# Fitting a minibinder to a bacterial PIN domain-containing protein

The site on this bacterial PIN domain-containing protein posed a mixed chemical problem. Leucine, isoleucine and valine side chains offered a greasy surface to cover, while the neighbouring loops carried carboxylates and exposed backbone groups, which are costly to bury without polar partners. A 77-residue minibinder had to accommodate both. All structures and outcomes here were computed, and none was confirmed by experiment.

Target sequence: MRIMIDTNILVSVILFPNARMDEVMKLIIEKHKLVLSSFVINELVEVVNRKFKNKEEAVDRFLSKFPYEMVYTPTKTVPDLFKIRDKKDYPILYTAIIEDVDVFITGDKDFADVDIEKPEILTPAQFLAKYR

Starting binder: GLNMKVEITKLDKNTVEVSLSKEDAKKLKPIRRITINGTPVYILRTKSGKLVIFKESDDPTETLTEEEVKEVLEKLQ

A model of the two together, with the target as the first chain:
Amino acid sequence: MRIMIDTNILVSVILFPNARMDEVMKLIIEKHKLVLSSFVINELVEVVNRKFKNKEEAVDRFLSKFPYEMVYTPTKTVPDLFKIRDKKDYPILYTAIIEDVDVFITGDKDFADVDIEKPEILTPAQFLAKYR
Amino acid sequence: GLNMKVEITKLDKNTVEVSLSKEDAKKLKPIRRITINGTPVYILRTKSGKLVIFKESDDPTETLTEEEVKEVLEKLQ
């Protein structure tokens, strides 16, 4: 499966690793494919530069060494394909739809009520419960 | 032709919503993208059994036509 993760999950994986996130990433690398959007990568770099001084090297190391497929978030989207509470999240899920992503892993409650079949929208715990 | 009852609602020049029964939605092929005349047309399925069919194009004059929608639906059968 092609699996996309949001920025907050990526921050947790890189900067605040724990047993759950390690298990998630191990499952992705062993049996699936990590997909990262240009929007998420840019947001990760911006957040780390602003909020996590001296952690830029950890981000660079992850992005250079961990296997992933990069996809590009378009600057222009088709609007109103689905409803989401925070409009800033629309480009992320839109990218997952057009890039044929199978699973979107997020802890953000704003995605929980989105009425789409694919990608599956799962928390890290839900992903492990279903695919372990 | 179509072997199921559908209701087509135009949401935008490049987007339509197709309403059909949950039973008929299960009969459709799980195709998420079809190329028509060199342009990708996407099929987004809702959990309620609706389809959102949309075209992504850089041409502001290009629209999703009724003929293109019918072609997509026929290919999903």

At the start, binder Tyr42, Leu44 and Phe54 covered a hydrophobic patch formed by target Val78, Leu81, Ile97, Ile98 and Ile116. Binder Arg45 through Lys47 ran along the target's Asp115–Glu117 loop, and binder Arg32 formed a salt bridge with target Asp100. Each round tested a mutation against the parent sequence, meaning the best design up to that point.

## Round 1: V6A

With V6A introduced, the predicted verdict for binding was improvement, and the mutation was carried forward. Neither valine nor alanine at this binder loop position made a steady contact with the target, so direct contacts did not explain the gain.

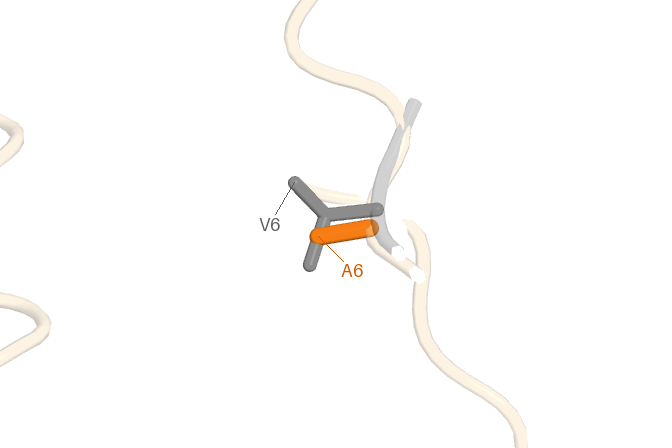
V6A, with the old side chain in gray and the new one in orange; target residues, blue in close-ups, are too distant to appear here. Dashes in these pictures mark polar contacts in a single prediction; the text counts only contacts that most of the models share.

## Round 2: R33Y

Next came R33Y. It badly hurt modelled binding and was dropped. On the binder's third strand, Arg33 had only grazed target Ile98, and tyrosine found no steady partner. The neighbouring binder Arg32 lost its hydrogen bond to the target's Val101 backbone and its salt bridge with target Asp102, which suggested that the damage was indirect.

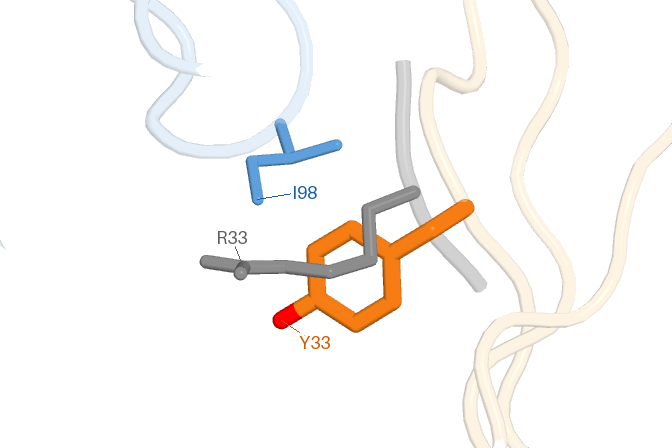
R33Y beside target Ile98.

## Round 3: R32W

Predicted affinity after R32W stood below that of the parent sequence, which was retained. From a binder loop, Arg32 had paired with target Asp100 and Asp102, hydrogen-bonded to the Val101 backbone and rested against Asp100 and Lys118. Tryptophan kept only the packing against Asp100. A neutral indole was probably a poor substitute for a cation that could serve several oxygen acceptors at once.

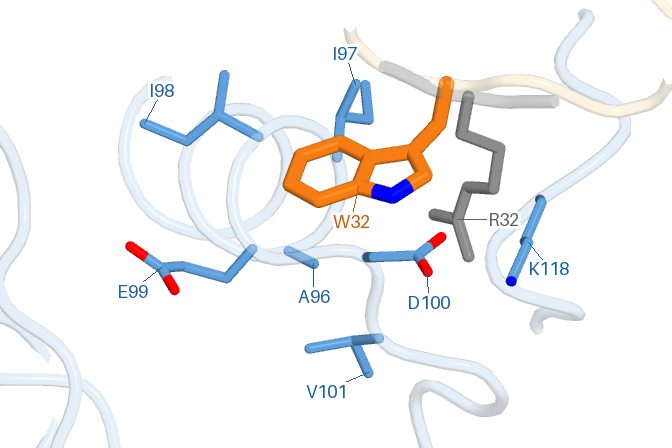
R32W with nearby target residues, including Asp100, Val101 and Lys118.

## Round 4: K47L

The computed affinity of the K47L variant, set against the parent sequence, came out far behind, and lysine stayed. Binder Lys47, in the loop after the fourth strand, had hydrogen-bonded through its backbone to target Asp115 and lain against Ile116 and Glu117. The leucine variant could not be placed reliably on the target. A branched, uncharged side chain may have been ill suited to this acidic loop.

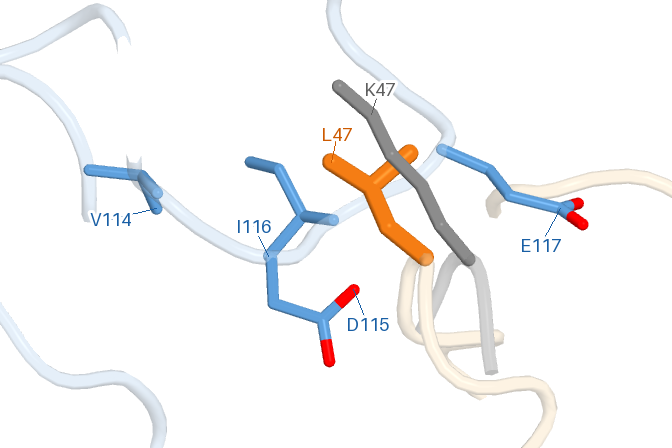
K47L laid onto the parent's pose, beside target Val114, Asp115, Ile116 and Glu117.

## Round 5: Y42H

The Y42H variant was a keeper, predicted to bind the target better. On the binder's fourth strand, histidine packed against target Ile98 as tyrosine had. The differences lay elsewhere: binder Arg32 exchanged its salt bridge with target Asp100 for a hydrogen bond to that residue's backbone, and binder Arg33 took over the salt bridge. Binder Glu56 lost its hydrogen bond to target Tyr94.

The smaller ring may have preserved the packing while letting both arginines engage the acidic loop. His42 joined Ala6 in the parent sequence.

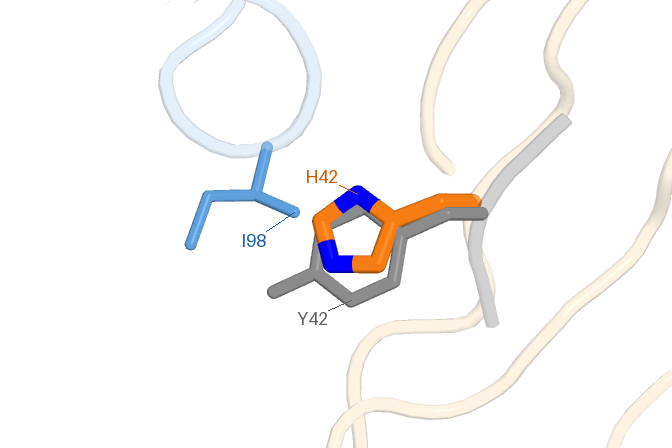
Y42H beside target Ile98.

## Round 6: Q77L

With Q77L introduced, the computed verdict for binding was impairment, so glutamine stayed. This was the binder's last residue, and neither side chain held a steady contact with the target. Binder Ser48 gained hydrogen bonds to target Asp115, leaving the decline unexplained by the contacts.

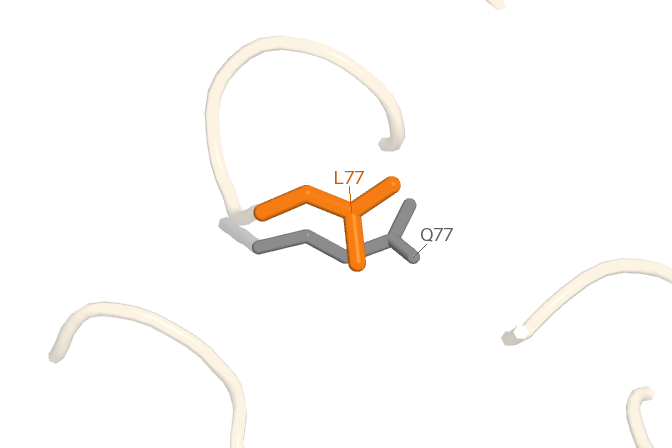
Q77L, with no target residue near enough to be drawn.

## Round 7: L44F

This round turned to L44F. It severely hurt predicted binding and was discarded. Leu44, on the binder's fourth strand, had nestled among target Leu81, Ile97 and Ile116, whereas the variant yielded no trustworthy bound arrangement. Both side chains are hydrophobic, so the likely problem was the size and flat shape of the ring.

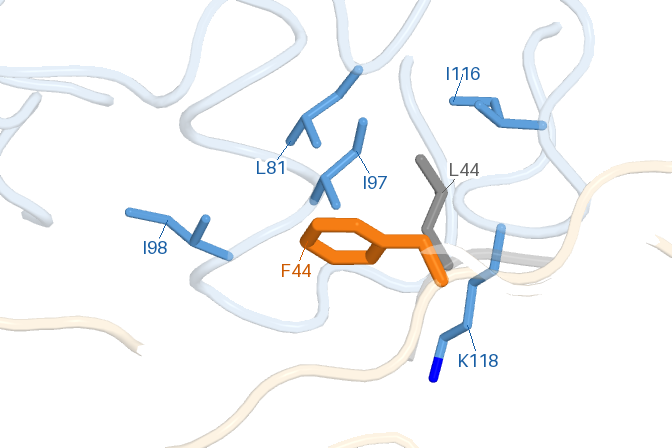
L44F with target Leu81, Ile97, Ile98, Ile116 and Lys118.

## Round 8: K47P

Modelled affinity after K47P stood far below that of the parent sequence, and the mutation was rejected. Binder Lys47 had supplied a backbone hydrogen bond to target Asp115 and packing against Ile116; with proline, the binder's placement became uncertain. Proline lacks an amide hydrogen and restricts the backbone, either of which could have compounded the loss of the lysine side chain.

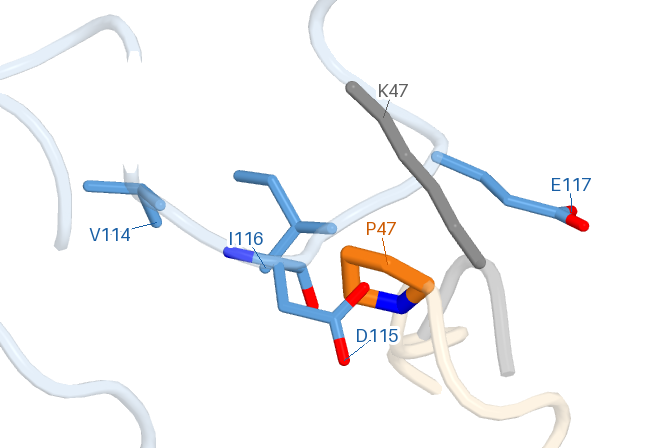
K47P superimposed on the parent's pose, with target Val114 through Glu117.

## Round 9: H42N

Set against the parent sequence, the predicted affinity of the H42N variant came out far behind, and histidine stayed. Asparagine lost the packing that binder His42 had made against target Ile98. Binder Arg32 regained its salt bridge with target Asp100, but lost the one with Asp102 and its hydrogen bonds to the Asp100 and Val101 backbones. New hydrogen bonds from binder Ser48 to target Asp115 did not compensate.

Taken with round 5, this suggested that the position needed a ring to reach target Ile98, preferably a compact one.

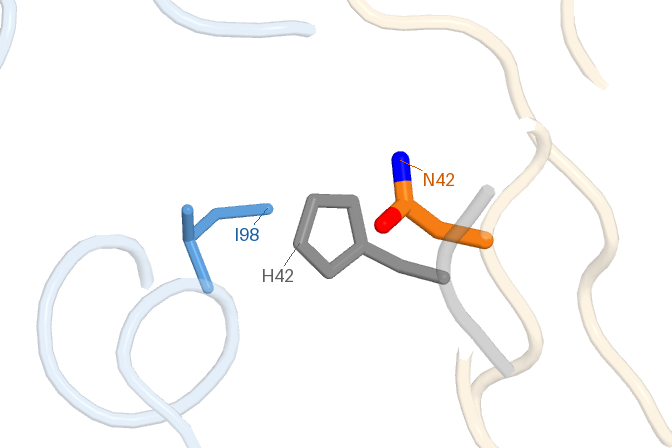
H42N beside target Ile98.

## Round 10: S57N

The S57N variant brought no clear gain or loss in predicted binding and was not adopted. Ser57, in a binder loop, had brushed target Lys76, while asparagine leaned against Val78. Modest extra packing by a polar side chain apparently counted for little here.

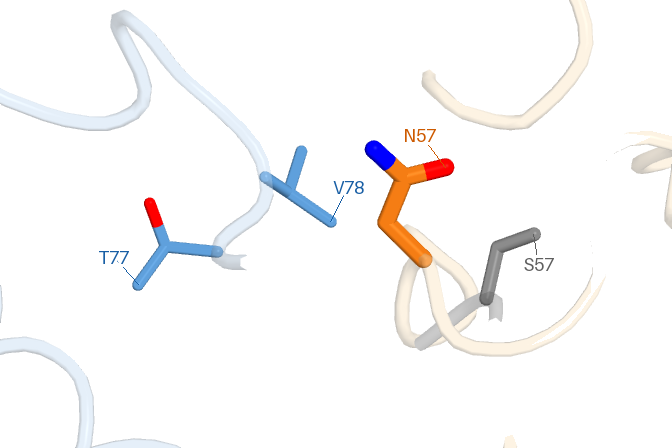
S57N with target Thr77 and Val78.

## Round 11: K55L

Once K55L was introduced, the modelled verdict for binding was impairment, and the parent sequence stood. Both side chains at this binder loop position only skimmed target Val78, so leucine added no real hydrophobic contact. Binder Arg32 lost its packing against target Lys118, as did binder Phe54 against target Ile97. Those losses may have outweighed a new hydrogen bond between binder Ser48 and target Asp115.

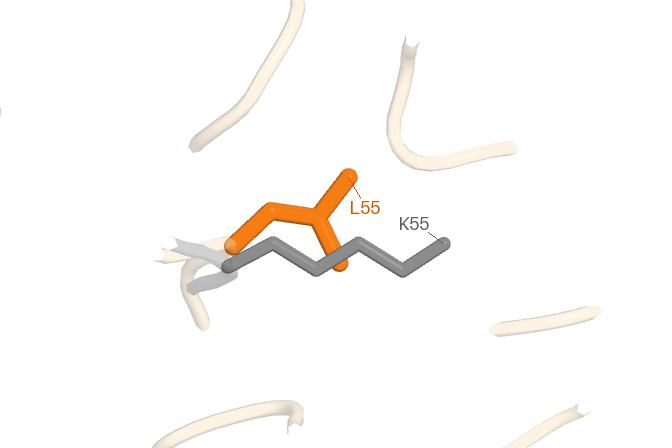
K55L, with no target residue close enough to be shown.

## Round 12: E56D

Next came E56D. It left computed binding about the same and was not carried forward. Glu56, in a binder loop, had rested against target Ile98. The shorter aspartate kept that contact and added packing and a hydrogen bond with target Tyr94, which binder Phase54 now also touched. The added contacts did not translate into a predicted advantage.

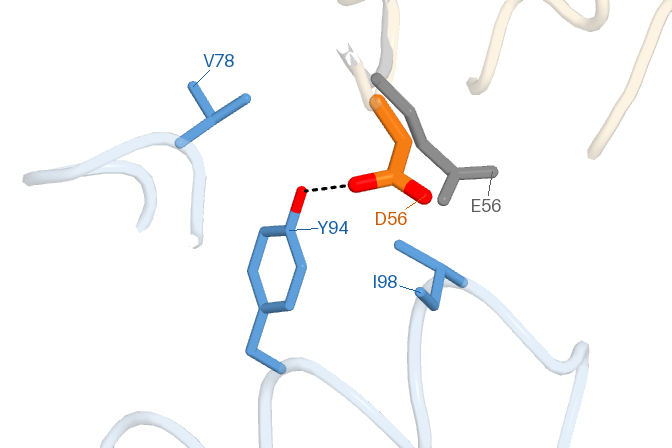
E56D with target Val78, Tyr94 and Ile98.

## Round 13: K47A

Expected affinity after K47A stood far below that of the parent sequence, so lysine remained. Alanine preserved the binder's backbone hydrogen bond to target Asp115 but lost the packing against Ile116. That bond alone was evidently insufficient. Since leucine had also fared badly, lysine's reach, its charge or both seemed to matter.

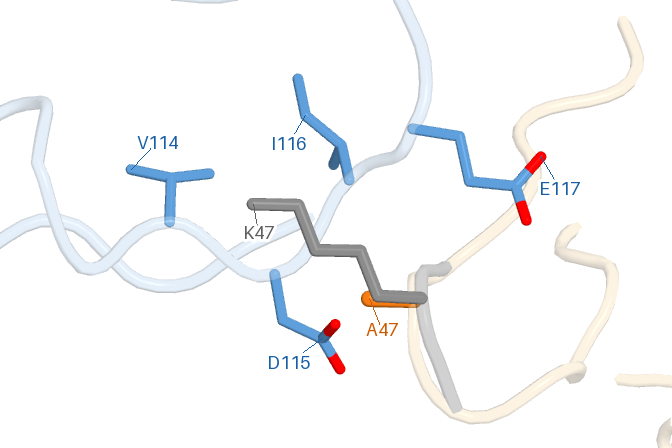
K47A beside target Val114, Asp115, Ile116 and Glu117.

## Round 14: T46Y

The predicted affinity of the T46Y variant, set against the parent sequence, came out ahead. On the binder's fourth strand, Thr46 had packed only against target Asp115. Tyrosine kept that contact, extended onto Leu81 and Ile116, and hydrogen-bonded to the Leu81 backbone. Binder Lys47 now packed against target Asp115 too, and their hydrogen bond became backbone-to-backbone, although binder Phase54 lost its packing against target Ile97.

Tyrosine plausibly suited this spot because its ring could cover aliphatic side chains from two target loops while its hydroxyl satisfied exposed backbone. Tyr46 was carried forward with Ala6 and His42.

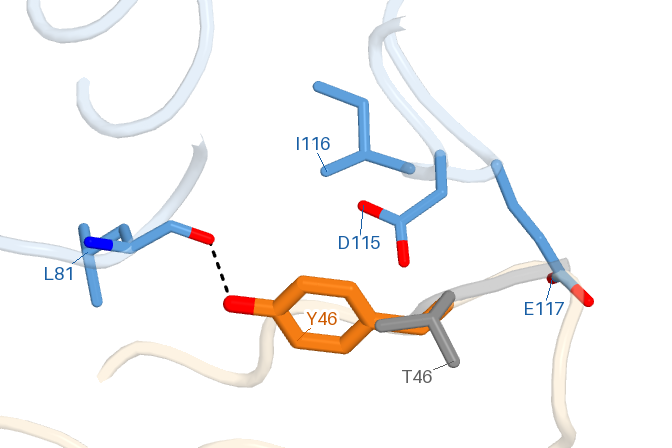
T46Y with target Leu81, Asp115, Ile116 and Glu117.

## Round 15: K47Y

The K47Y variant was one to drop, predicted to bind the target worse. Tyrosine retained lysine's backbone pairing with target Asp115 and its packing against Asp115 and Ile116, and it also reached Glu117. With packing preserved, the decline pointed to the missing positive charge near the target's carboxylates. This remained an inference, since binder Lys47 had shown no salt bridge.

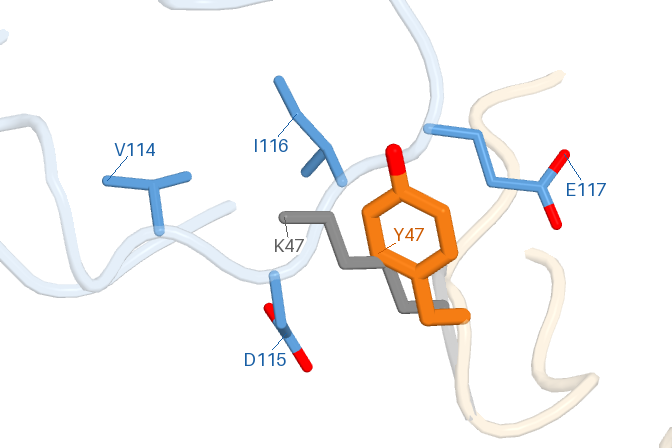
K47Y alongside target Val114 through Glu117.

## Round 16: E56K

With E56K introduced, the predicted verdict for binding was essentially no change, and glutamate stayed. In this parent sequence, binder Glu56 made only glancing contact with target Val78, Tyr94 and Ile98, and lysine did likewise. Tolerance of both shortening and charge reversal suggested that this side chain contributed little.

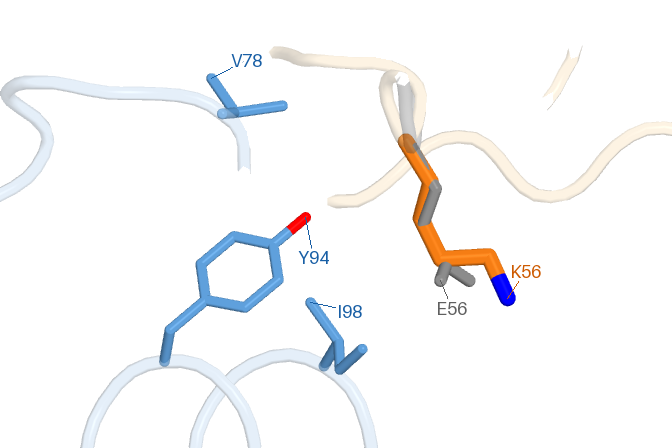
E56K with target Val78, Tyr94 and Ile98.

## Round 17: R32V

This round turned to R32V. It greatly hurt modelled binding and was discarded. Valine still touched target Asp100, but gave up arginine's hydrogen bonds to the Asp100 and Val101 backbones, its salt bridge with Asp102 and its packing against Lys118. Binder Arg33 also lost its salt bridge with target Asp100, and binder Ser57 its hydrogen bond to the target's Thr77 backbone. Both a large and a small hydrophobic replacement had now fallen short, implying that arginine's charge and hydrogen-bond donors were what counted.

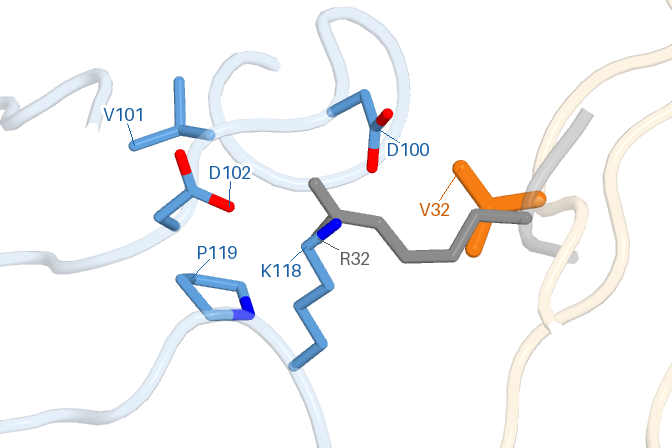
R32V with target Asp100, Val101, Asp102, Lys118 and Pro119.

## Round 18: L44F

Computed affinity after L44F, now tried alongside binder Tyr46, stood far below that of the parent sequence, and leucine was retained. Phenylalanine kept contact with target Leu81 and Ile97 but exchanged Ile116 for Val78 and Ile98, and the binder shifted on the target. Binder Val52 met target Leu81, while binder Arg32 left target Asp100 and Val101, paired with Glu117 and came close to the like charge of Lys118.

As in round 7, the ring seemed not to fit where leucine had. Touching more hydrophobic residues did not make up for the displaced interface.

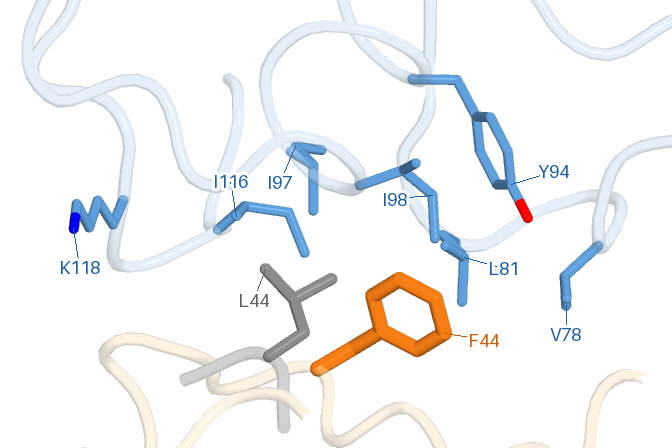
L44F among target Val78, Leu81, Tyr94, Ile97, Ile98, Ile116 and Lys118.

## Round 19: S57Q

Set against the parent sequence, the expected affinity of the S57Q variant came out about even, and serine stayed. Glutamine traded binder Ser57's hydrogen bond to the target's Thr77 backbone for packing against Val78, while binder Glu56 settled against target Ile98. These changes may have offset one another, or, as with asparagine, simply mattered little.

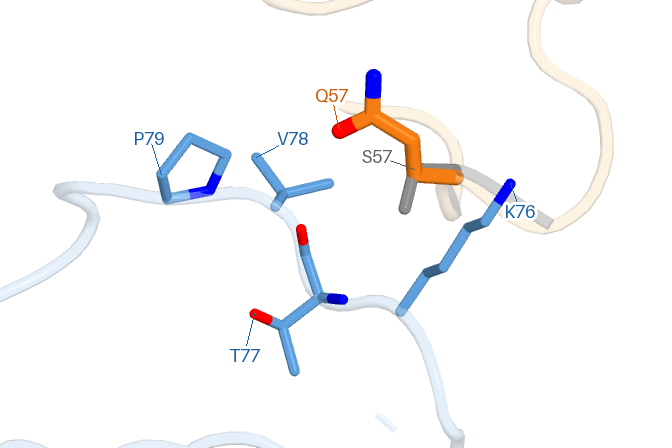
S57Q with target Lys76, Thr77, Val78 and Pro79.

## The design with V6A, Y42H and T46Y

The best design overall emerged from round 14 and carried V6A, Y42H and T46Y. It was predicted to bind far better than the starting binder, and its interface was modelled with confidence.

Final binder: GLNMKAEITKLDKNTVEVSLSKEDAKKLKPIRRITINGTPVHILRYKSGKLVIFKESDDPTETLTEEEVKEVLEKLQ

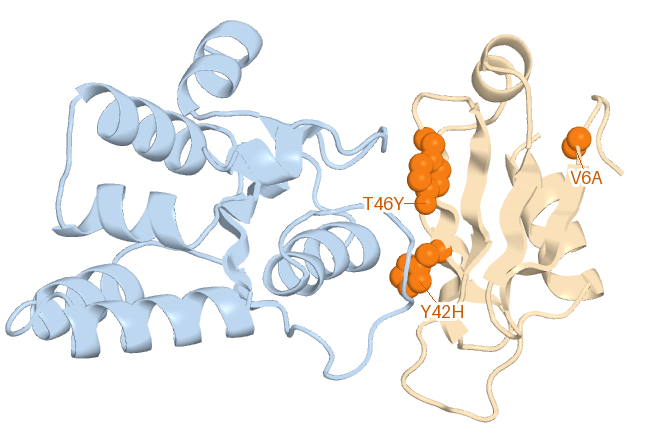
The whole final complex, with the target in pale blue, the binder in pale orange and the side chains that differ from the start as orange spheres.

## What this target wants from a binder

On the hydrophobic patch, the predictions favored closely matched shapes. Binder Leu44 sat among target Leu81, Ile97 and Ile116, and histidine was the best of the residues tried at binder position 42, against target Ile98. Binder Tyr46 bridged target Leu81 and Ile116 with a ring that also offered a hydrogen bond. Binder Phe54 covered target Val78, Leu81 and Ile98, though it was never varied.

Along the acidic loops, the predictions favored long, positively charged side chains: binder Arg32 and Arg33 facing the target's Asp100–Asp102 stretch, and binder Lys47 beside target Asp115 and Ile116. Binder Arg45, also never varied, met target Glu117 through both backbone pairing and a salt bridge.

The changes to avoid, according to these predictions, were neutral replacements at binder positions 32, 33 and 47, phenylalanine at 44, asparagine at 42, and leucine at 55 or 77. Binder positions 56 and 57 tolerated the polar substitutions tried, and alanine was favored over valine at position 6 for no evident reason. Extra contacts alone were a poor guide: the favored design added them while keeping its hydrophobic fit and its hold on both acidic loops.